# Mutating a nanobody against a Mycoplasma DUF951 protein

The surface that this nanobody covered on its target, a DUF951 domain-containing protein from Mycoplasma, comprised a short loop, neighbouring strands and part of a helix. The loop offered a hydrophobic leucine, with acidic and basic side chains nearby.

Target sequence: MISPQDYQLGTIITLKKPHPSKTIEWEVVRLGLDIKLKSTTVENTYIIMERPSFHKRVKLIIKK

Starting nanobody (VHH) sequence: QVQLQESGGGLVQAGGSLRLSCAASGSISSIRSMGWYRQAPGKEREFVAGIYSGGITDYADSVKGRFTISRDNDTVYLQMNSLKPEDTAVYYCAAAAKDEANPGGVIDYWGQGTQVTVSS

Structure prediction before any mutation:
Amino acid sequence: MISPQDYQLGTIITLKKPHPSKTIEWEVVRLGLDIKLKSTTVENTYIIMERPSFHKRVKLIIKK
Amino acid sequence: QVQLQESGGGLVQAGGSLRLSCAASGSISSIRSMGWYRQAPGKEREFVAGIYSGGITDYADSVKGRFTISRDNDTVYLQMNSLKPEDTAVYYCAAAAKDEANPGGVIDYWGQGTQVTVSS
């Protein structure tokens, strides 16, 4: 499980999938109590999650 | 709007303890999580601890086992034990509130900070 030191603004990650659908590369664009993620491939696509949920859901850090 | 006010900072000897408090006021019904950041001179602001939905907590690795976050309604606390000189920083209260105008959105609020100084 990742910790707060493992990511910063601009970090690129993938998330664990509920099913094999599409590319899930996400850029960290806001670091608060919640983490805001922007899709690197799908225009104007964002998700927000609480830090504990984010730590559970990250599969890979592609770019730190 | 939400206002956050920290208290409890001060000067303490290494190995000592402090308890920070942060009271939220204003549009407090929208707050869903609260926490603490800190900023040492010449460094970037860093996450310290958060308390989230269902009472779930998270901590920076550098404070795990020494700091405890807790919350009572609109007041969040940070119990800081076994303090080290490297814990010296301005500590900022943070809150995440639902953005009622934008479903799924979150608004971040920050306090003005309270100084914690740990002498050796």

All structures and binding changes described here were computed by prediction, and none was measured. Residues are numbered sequentially along each chain, without an antibody numbering scheme.

In the starting model, binder Tyr52, Ala94 and Ala96 gathered around target Leu33, while binder Tyr37 hydrogen-bonded to the backbone of target Gly32. Salt bridges joined binder Arg32 to target Asp34 and binder Asp108 to target Arg30. Every mutation was made in the binder, and each mutant was compared with the parent sequence, meaning the best design up to that point.

## Lys98Leu

The predicted effect of Lys98Leu on binding, judged against the parent sequence, was an improvement. Neither side chain at this CDR3 position kept steady contact with the target. Binder Asp61 gained a hydrogen bond to target Gln5, but the contacts offered no direct explanation. Leu98 was carried forward.

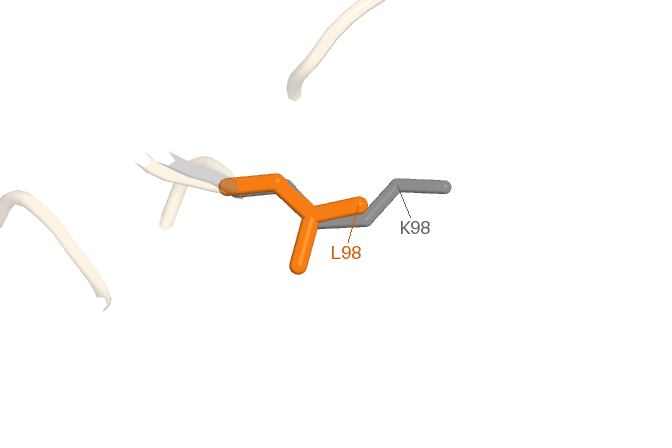
Lys98Leu, with the old side chain in gray and the new in orange; target residues, blue in other close-ups, were too distant to draw. Dashes in these pictures mark polar contacts in a single prediction; some don't hold up in repeat predictions, and the text doesn't count them.

## Ser33Lys

For the Ser33Lys mutant, predicted binding deteriorated sharply. The CDR1 serine had only grazed target Leu33, Asp34 and Glu50, whereas lysine lay against them and formed salt bridges with the acids. Binder Arg32 lost its own bridges to those acids, so the new charge appeared to displace a neighbour already doing that job.

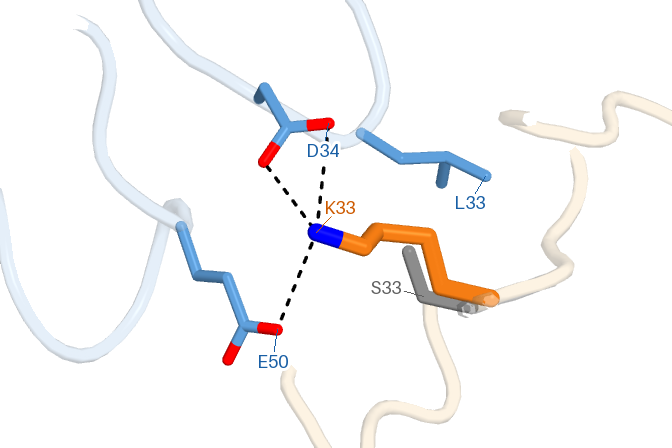
Ser33Lys beside target Leu33, Asp34 and Glu50.

## Ser33Val

After Ser33Val, the binder was predicted to hold the target far more loosely than the parent sequence did. Valine made fuller contact with target Leu33, but binder Arg32 lost its salt bridge to target Glu50, and framework contacts with target Ser3 and Pro4 disappeared. A branched, nonpolar side chain may have fitted poorly beside the acids.

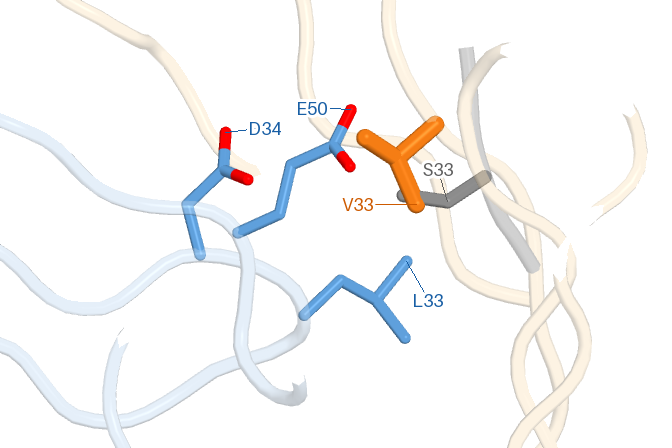
Ser33Val with target Leu33, Asp34 and Glu50.

## Ile56Leu

Against the target, the Ile56Leu mutant performed worse than the parent sequence in the prediction. Both isomers rested against target Pro52 from CDR2, and the backbone of binder Ser53 even gained a hydrogen bond to target Glu50. The contacts did not explain the decline.

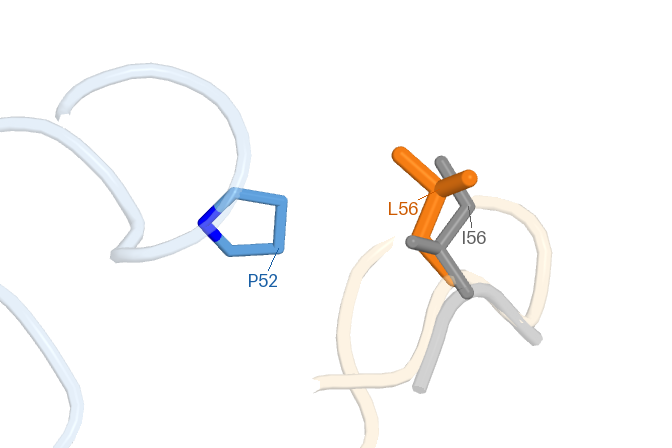
Ile56Leu next to target Pro52.

## Gly35Tyr

The model suggested that Gly35Tyr severely hindered recognition of the target. The CDR1 glycine had lightly touched target Leu33, and the mutant could not be placed reliably. Because glycine has no side chain, it plausibly left room for the leucine that an aromatic ring would fill.

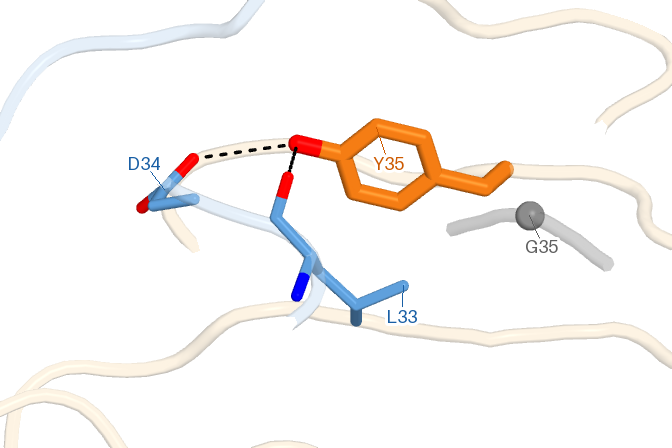
Gly35Tyr near target Leu33 and Asp34.

## Ser33Arg

The Ser33Arg mutant's affinity was estimated to be lower than that of the parent sequence. Like lysine, arginine pressed against target Leu33 and bridged to target Asp34 and Glu50, while binder Arg32 lost those bridges. This again suggested competition between adjacent positive charges, and Ser33 stayed.

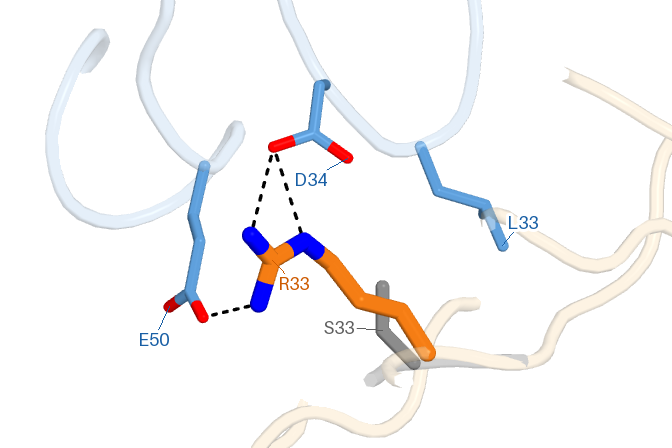
Ser33Arg alongside target Leu33, Asp34 and Glu50.

## Met34Phe

The computed effect of Met34Phe on binding was a large reduction. Old and new residues at this CDR1 position both merely brushed target Leu33, but the hydrogen bond to that leucine's backbone passed from binder Tyr52 to binder Tyr37. This position usually faces a nanobody's core, so the rigid ring may have reshaped the binding surface from beneath.

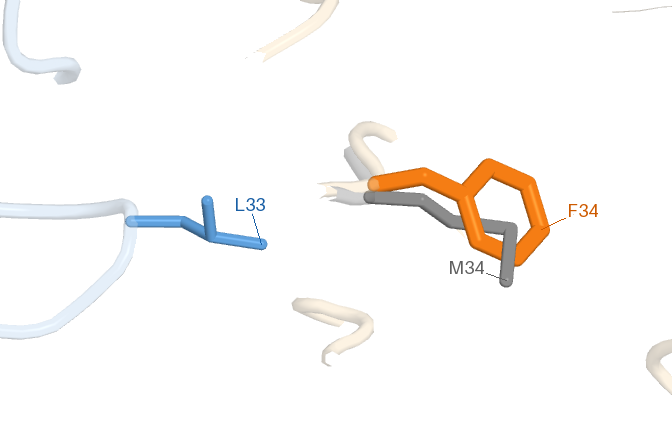
Met34Phe with target Leu33.

## Ser33Gly, Leu98Pro and Gly105Ala

For the mutant combining Ser33Gly, Leu98Pro and Gly105Ala, binding was expected to deteriorate greatly. In the parent sequence, Ser33 had skimmed target Leu33 and the nearby acids, Gly105 had skimmed target Ile48, and Leu98 had lacked a steady partner. No dependable complex emerged. Each mutation could have altered backbone flexibility, so none could be singled out.

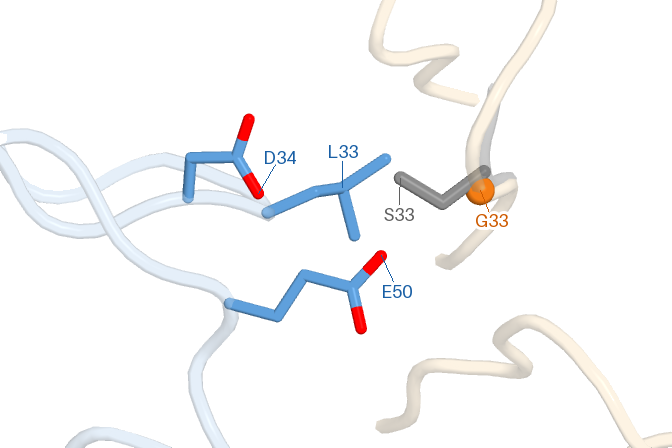
Ser33Gly near target Leu33, Asp34 and Glu50.

## Asp58Pro

After Asp58Pro, the modelled binder held the target more loosely than the parent sequence did. The CDR2 aspartate had made marginal contact with target Pro4, Arg51, Pro52 and His55, whereas proline settled against Pro52. That gain perhaps failed to repay a constrained backbone or the loss of negative charge near target Arg51.

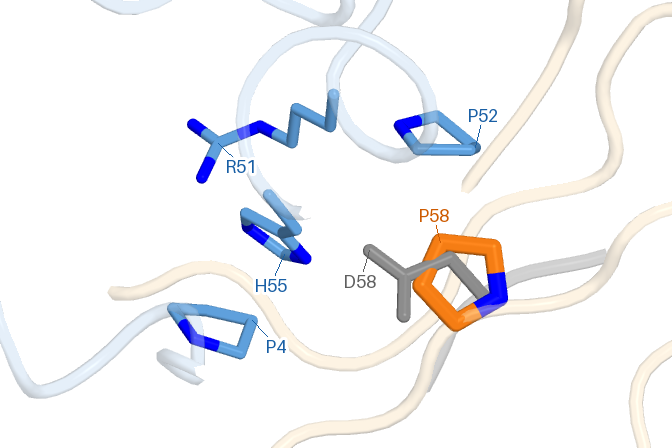
Asp58Pro among target Pro4, Arg51, Pro52 and His55.

## Tyr52Lys

The Tyr52Lys mutant was predicted to perform far worse against the target than the parent sequence. The CDR2 tyrosine had hydrogen-bonded to the backbone of target Leu33 and lain against target Leu33, Glu50, Arg51 and Pro52. With lysine, the binder's placement was uncertain. A positive charge may have been unwelcome so near target Arg51.

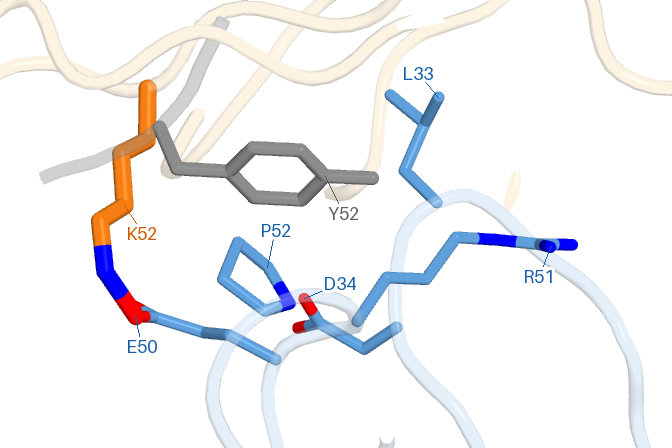
Tyr52Lys with target Leu33, Asp34, Glu50, Arg51 and Pro52.

## Asp58Glu

The model suggested that Asp58Glu enhanced recognition of the target. Where aspartate had hardly reached, glutamate lay against target Arg51 and Pro52 and formed a salt bridge with the arginine, probably thanks to its extra methylene group. Binder Ser33 and Ser53 gained hydrogen bonds to target Glu50, although those from binder Tyr37 to target Arg51 and from binder Tyr52 to target Leu33 were lost. Glu58 joined Leu98 in the parent sequence.

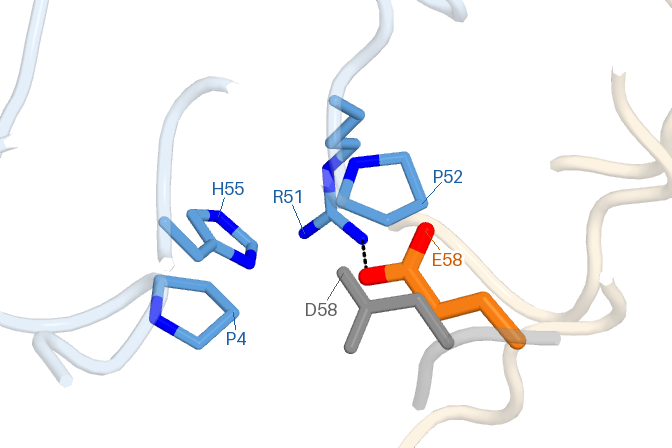
Asp58Glu among target Pro4, Arg51, Pro52 and His55.

## Tyr52Gln, Gly105Asn and Ile107Leu

With Tyr52Gln, Gly105Asn and Ile107Leu together, affinity was estimated to be higher than that of the parent sequence. Glutamine restored the hydrogen bond to the backbone of target Leu33 and kept contact with target Glu50 and Pro52. In CDR3, positions 105 and 107 still only grazed target Ile48 and Arg30, respectively.

Elsewhere, binder Trp110 met target Gly32, and binder Asp108 leaned on target Arg30 while approaching the like charge of target Asp34. The credit could not be divided among the mutations, and all three were carried forward.

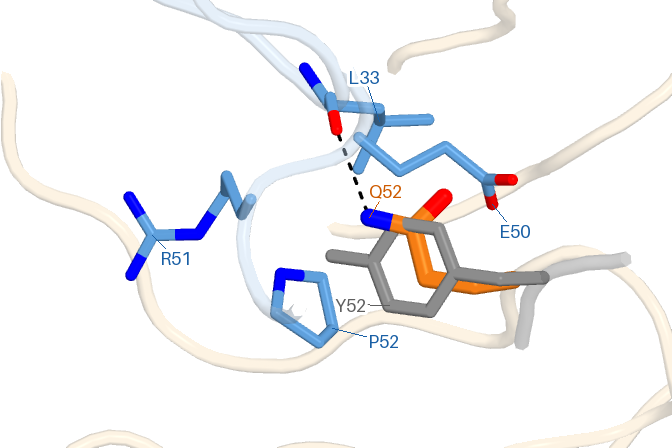
Tyr52Gln with target Leu33, Glu50, Arg51 and Pro52.

## Glu58Tyr, Ala96Val and Asn105Phe

The predicted effect of Glu58Tyr, Ala96Val and Asn105Phe was a large reduction in binding. The binder shifted on the target, and position 58 traded its salt bridge with target Arg51 for contact with target Leu33. Val96 touched target Asp34 as well as Leu33, and Phe105 met target Ile47 and Met49. Binder Arg32 lost its bridge to target Asp34, and binder Tyr37 its hydrogen bond to target Gly32. The combined bulk may have prevented the earlier fit.

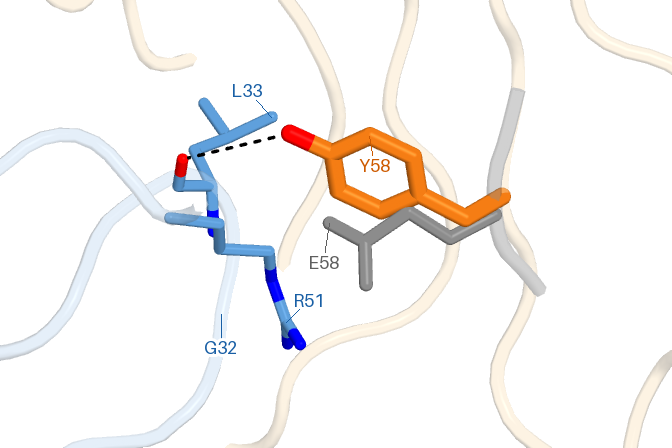
Glu58Tyr, with the old binder laid onto the new pose, near target Gly32, Leu33 and Arg51.

## Arg32Lys, Ser33Gly and Asn105Ser

For the Arg32Lys, Ser33Gly and Asn105Ser mutant, computed binding deteriorated steeply. Binder Arg32 had bridged target Asp34 and Glu50, Ser33 had rested on target Leu33, and Asn105 had brushed target Ile48. The model found no convincing arrangement for the mutant. Disruption of CDR1 was a plausible cause, though no mutation was tested alone.

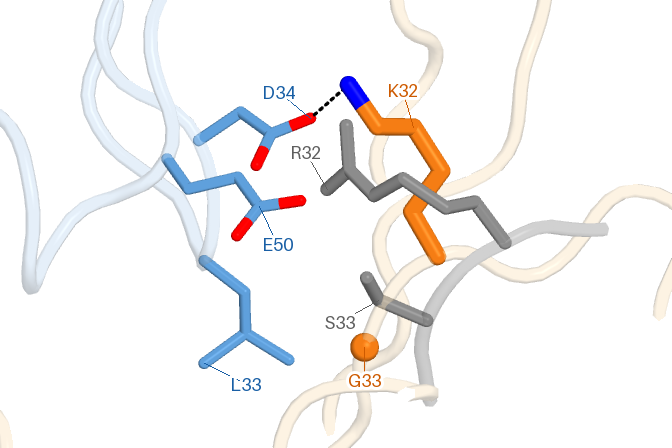
Arg32Lys and Ser33Gly beside target Leu33, Asp34 and Glu50.

## Glu58Asp

After Glu58Asp, the binder was expected to grip the target more loosely than the parent sequence did. Aspartate kept contact with target Pro52 but lost the salt bridge to target Arg51, which regained its hydrogen bond with binder Tyr37. Since the charge was unchanged, this reversal supported the inference that reach mattered. Glu58 was retained.

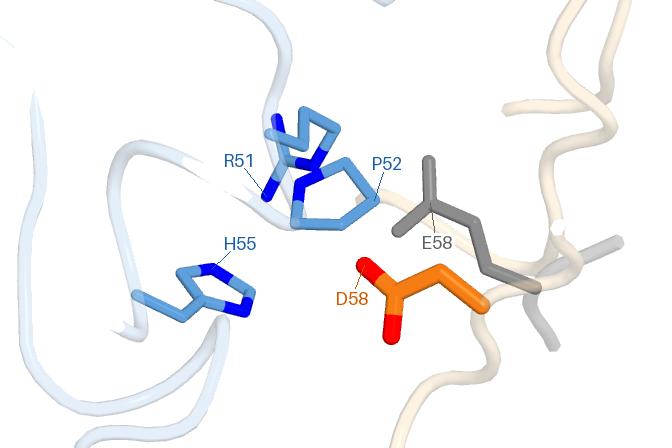
Glu58Asp near target Arg51, Pro52 and His55.

## Ser33Arg, Gly35Gln and Ser53Asp

Against the target, the Ser33Arg, Gly35Gln and Ser53Asp mutant was predicted to perform far worse than the parent sequence. It yielded no trustworthy complex. Binder Ser53 had hydrogen-bonded to target Glu50, which aspartate might repel. Gln35 might also have crowded target Leu33, and Arg33 might have competed with binder Arg32, but these effects could not be separated.

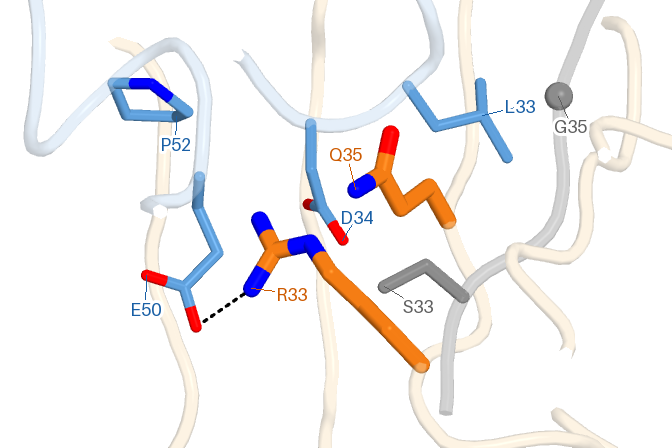
Ser33Arg and Gly35Gln with target Leu33, Asp34, Glu50 and Pro52.

## Arg32Tyr

The model suggested that Arg32Tyr greatly hindered recognition of the target. Arginine had paired its broad, positive guanidinium group with target Asp34 and Glu50, and the mutant had no reliable bound position. Neutral tyrosine could not supply those salt bridges, which probably accounted for the loss.

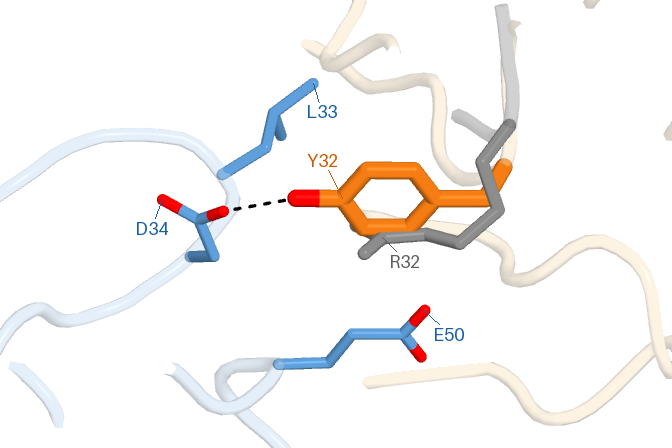
Arg32Tyr beside target Leu33, Asp34 and Glu50.

## Arg32Lys, Gln52Asp and Asn105Gln

The affinity of the Arg32Lys, Gln52Asp and Asn105Gln mutant was estimated to be far below that of the parent sequence. Lys32 kept the salt bridge to target Asp34 but not to Glu50. Asp52 lacked glutamine's hydrogen bond to target Leu33 and put a negative charge beside target Glu50, while Gln105 only skimmed target Lys36 and Ile48. Binder Glu58 also lost its bridge to target Arg51. Together, the mutations seemed to spoil the matching of charges.

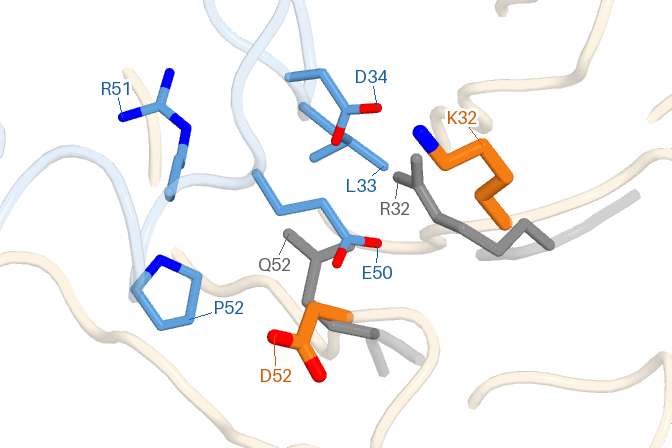
Gln52Asp and Arg32Lys with target Leu33, Asp34, Glu50, Arg51 and Pro52.

## The final design and what the target favored

The best design carried Tyr52Gln, Asp58Glu, Lys98Leu, Gly105Asn and Ile107Leu. It was predicted to bind far better than the starting nanobody, and its interface was modelled with confidence.

Final sequence: QVQLQESGGGLVQAGGSLRLSCAASGSISSIRSMGWYRQAPGKEREFVAGIQSGGITEYADSVKGRFTISRDNDTVYLQMNSLKPEDTAVYYCAAAALDEANPGNVLDYWGQGTQVTVSS

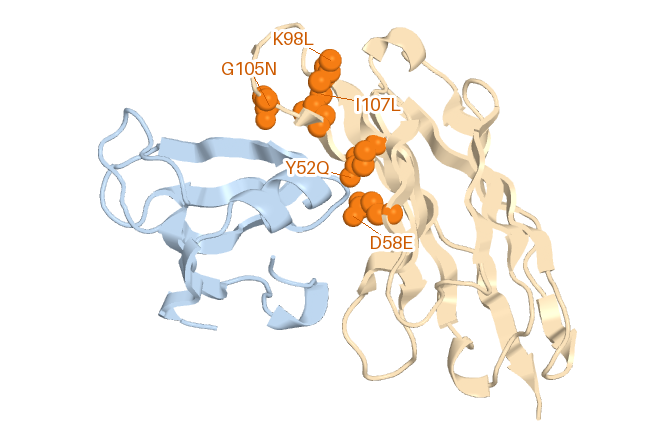
The whole final complex, with the target in pale blue, the binder in pale orange and the side chains that differ from the start as orange spheres.

The predictions favored a binder that left room for target Leu33, with small residues at binder Ser33, Gly35, Ala94 and Ala96, although the alanines were never tested alone. Binder Tyr37 and a neutral Gln52 hydrogen-bonded to the backbone of the target loop. Around it, the favored design had arginine at 32 for target Asp34 and Glu50, serine at 53 for target Glu50, and glutamate at 58 to reach target Arg51. Binder Phe47, Val106, Asp108 and Trp110 also carried contacts but were never varied.

The predictions disfavored larger residues at binder positions 33 and 35, tyrosine at 32, phenylalanine at 34, lysine at 52, leucine at 56, and proline or the shorter acid at 58. Above all, they favored charges long enough to reach their partners, placed where they did not displace an existing salt bridge.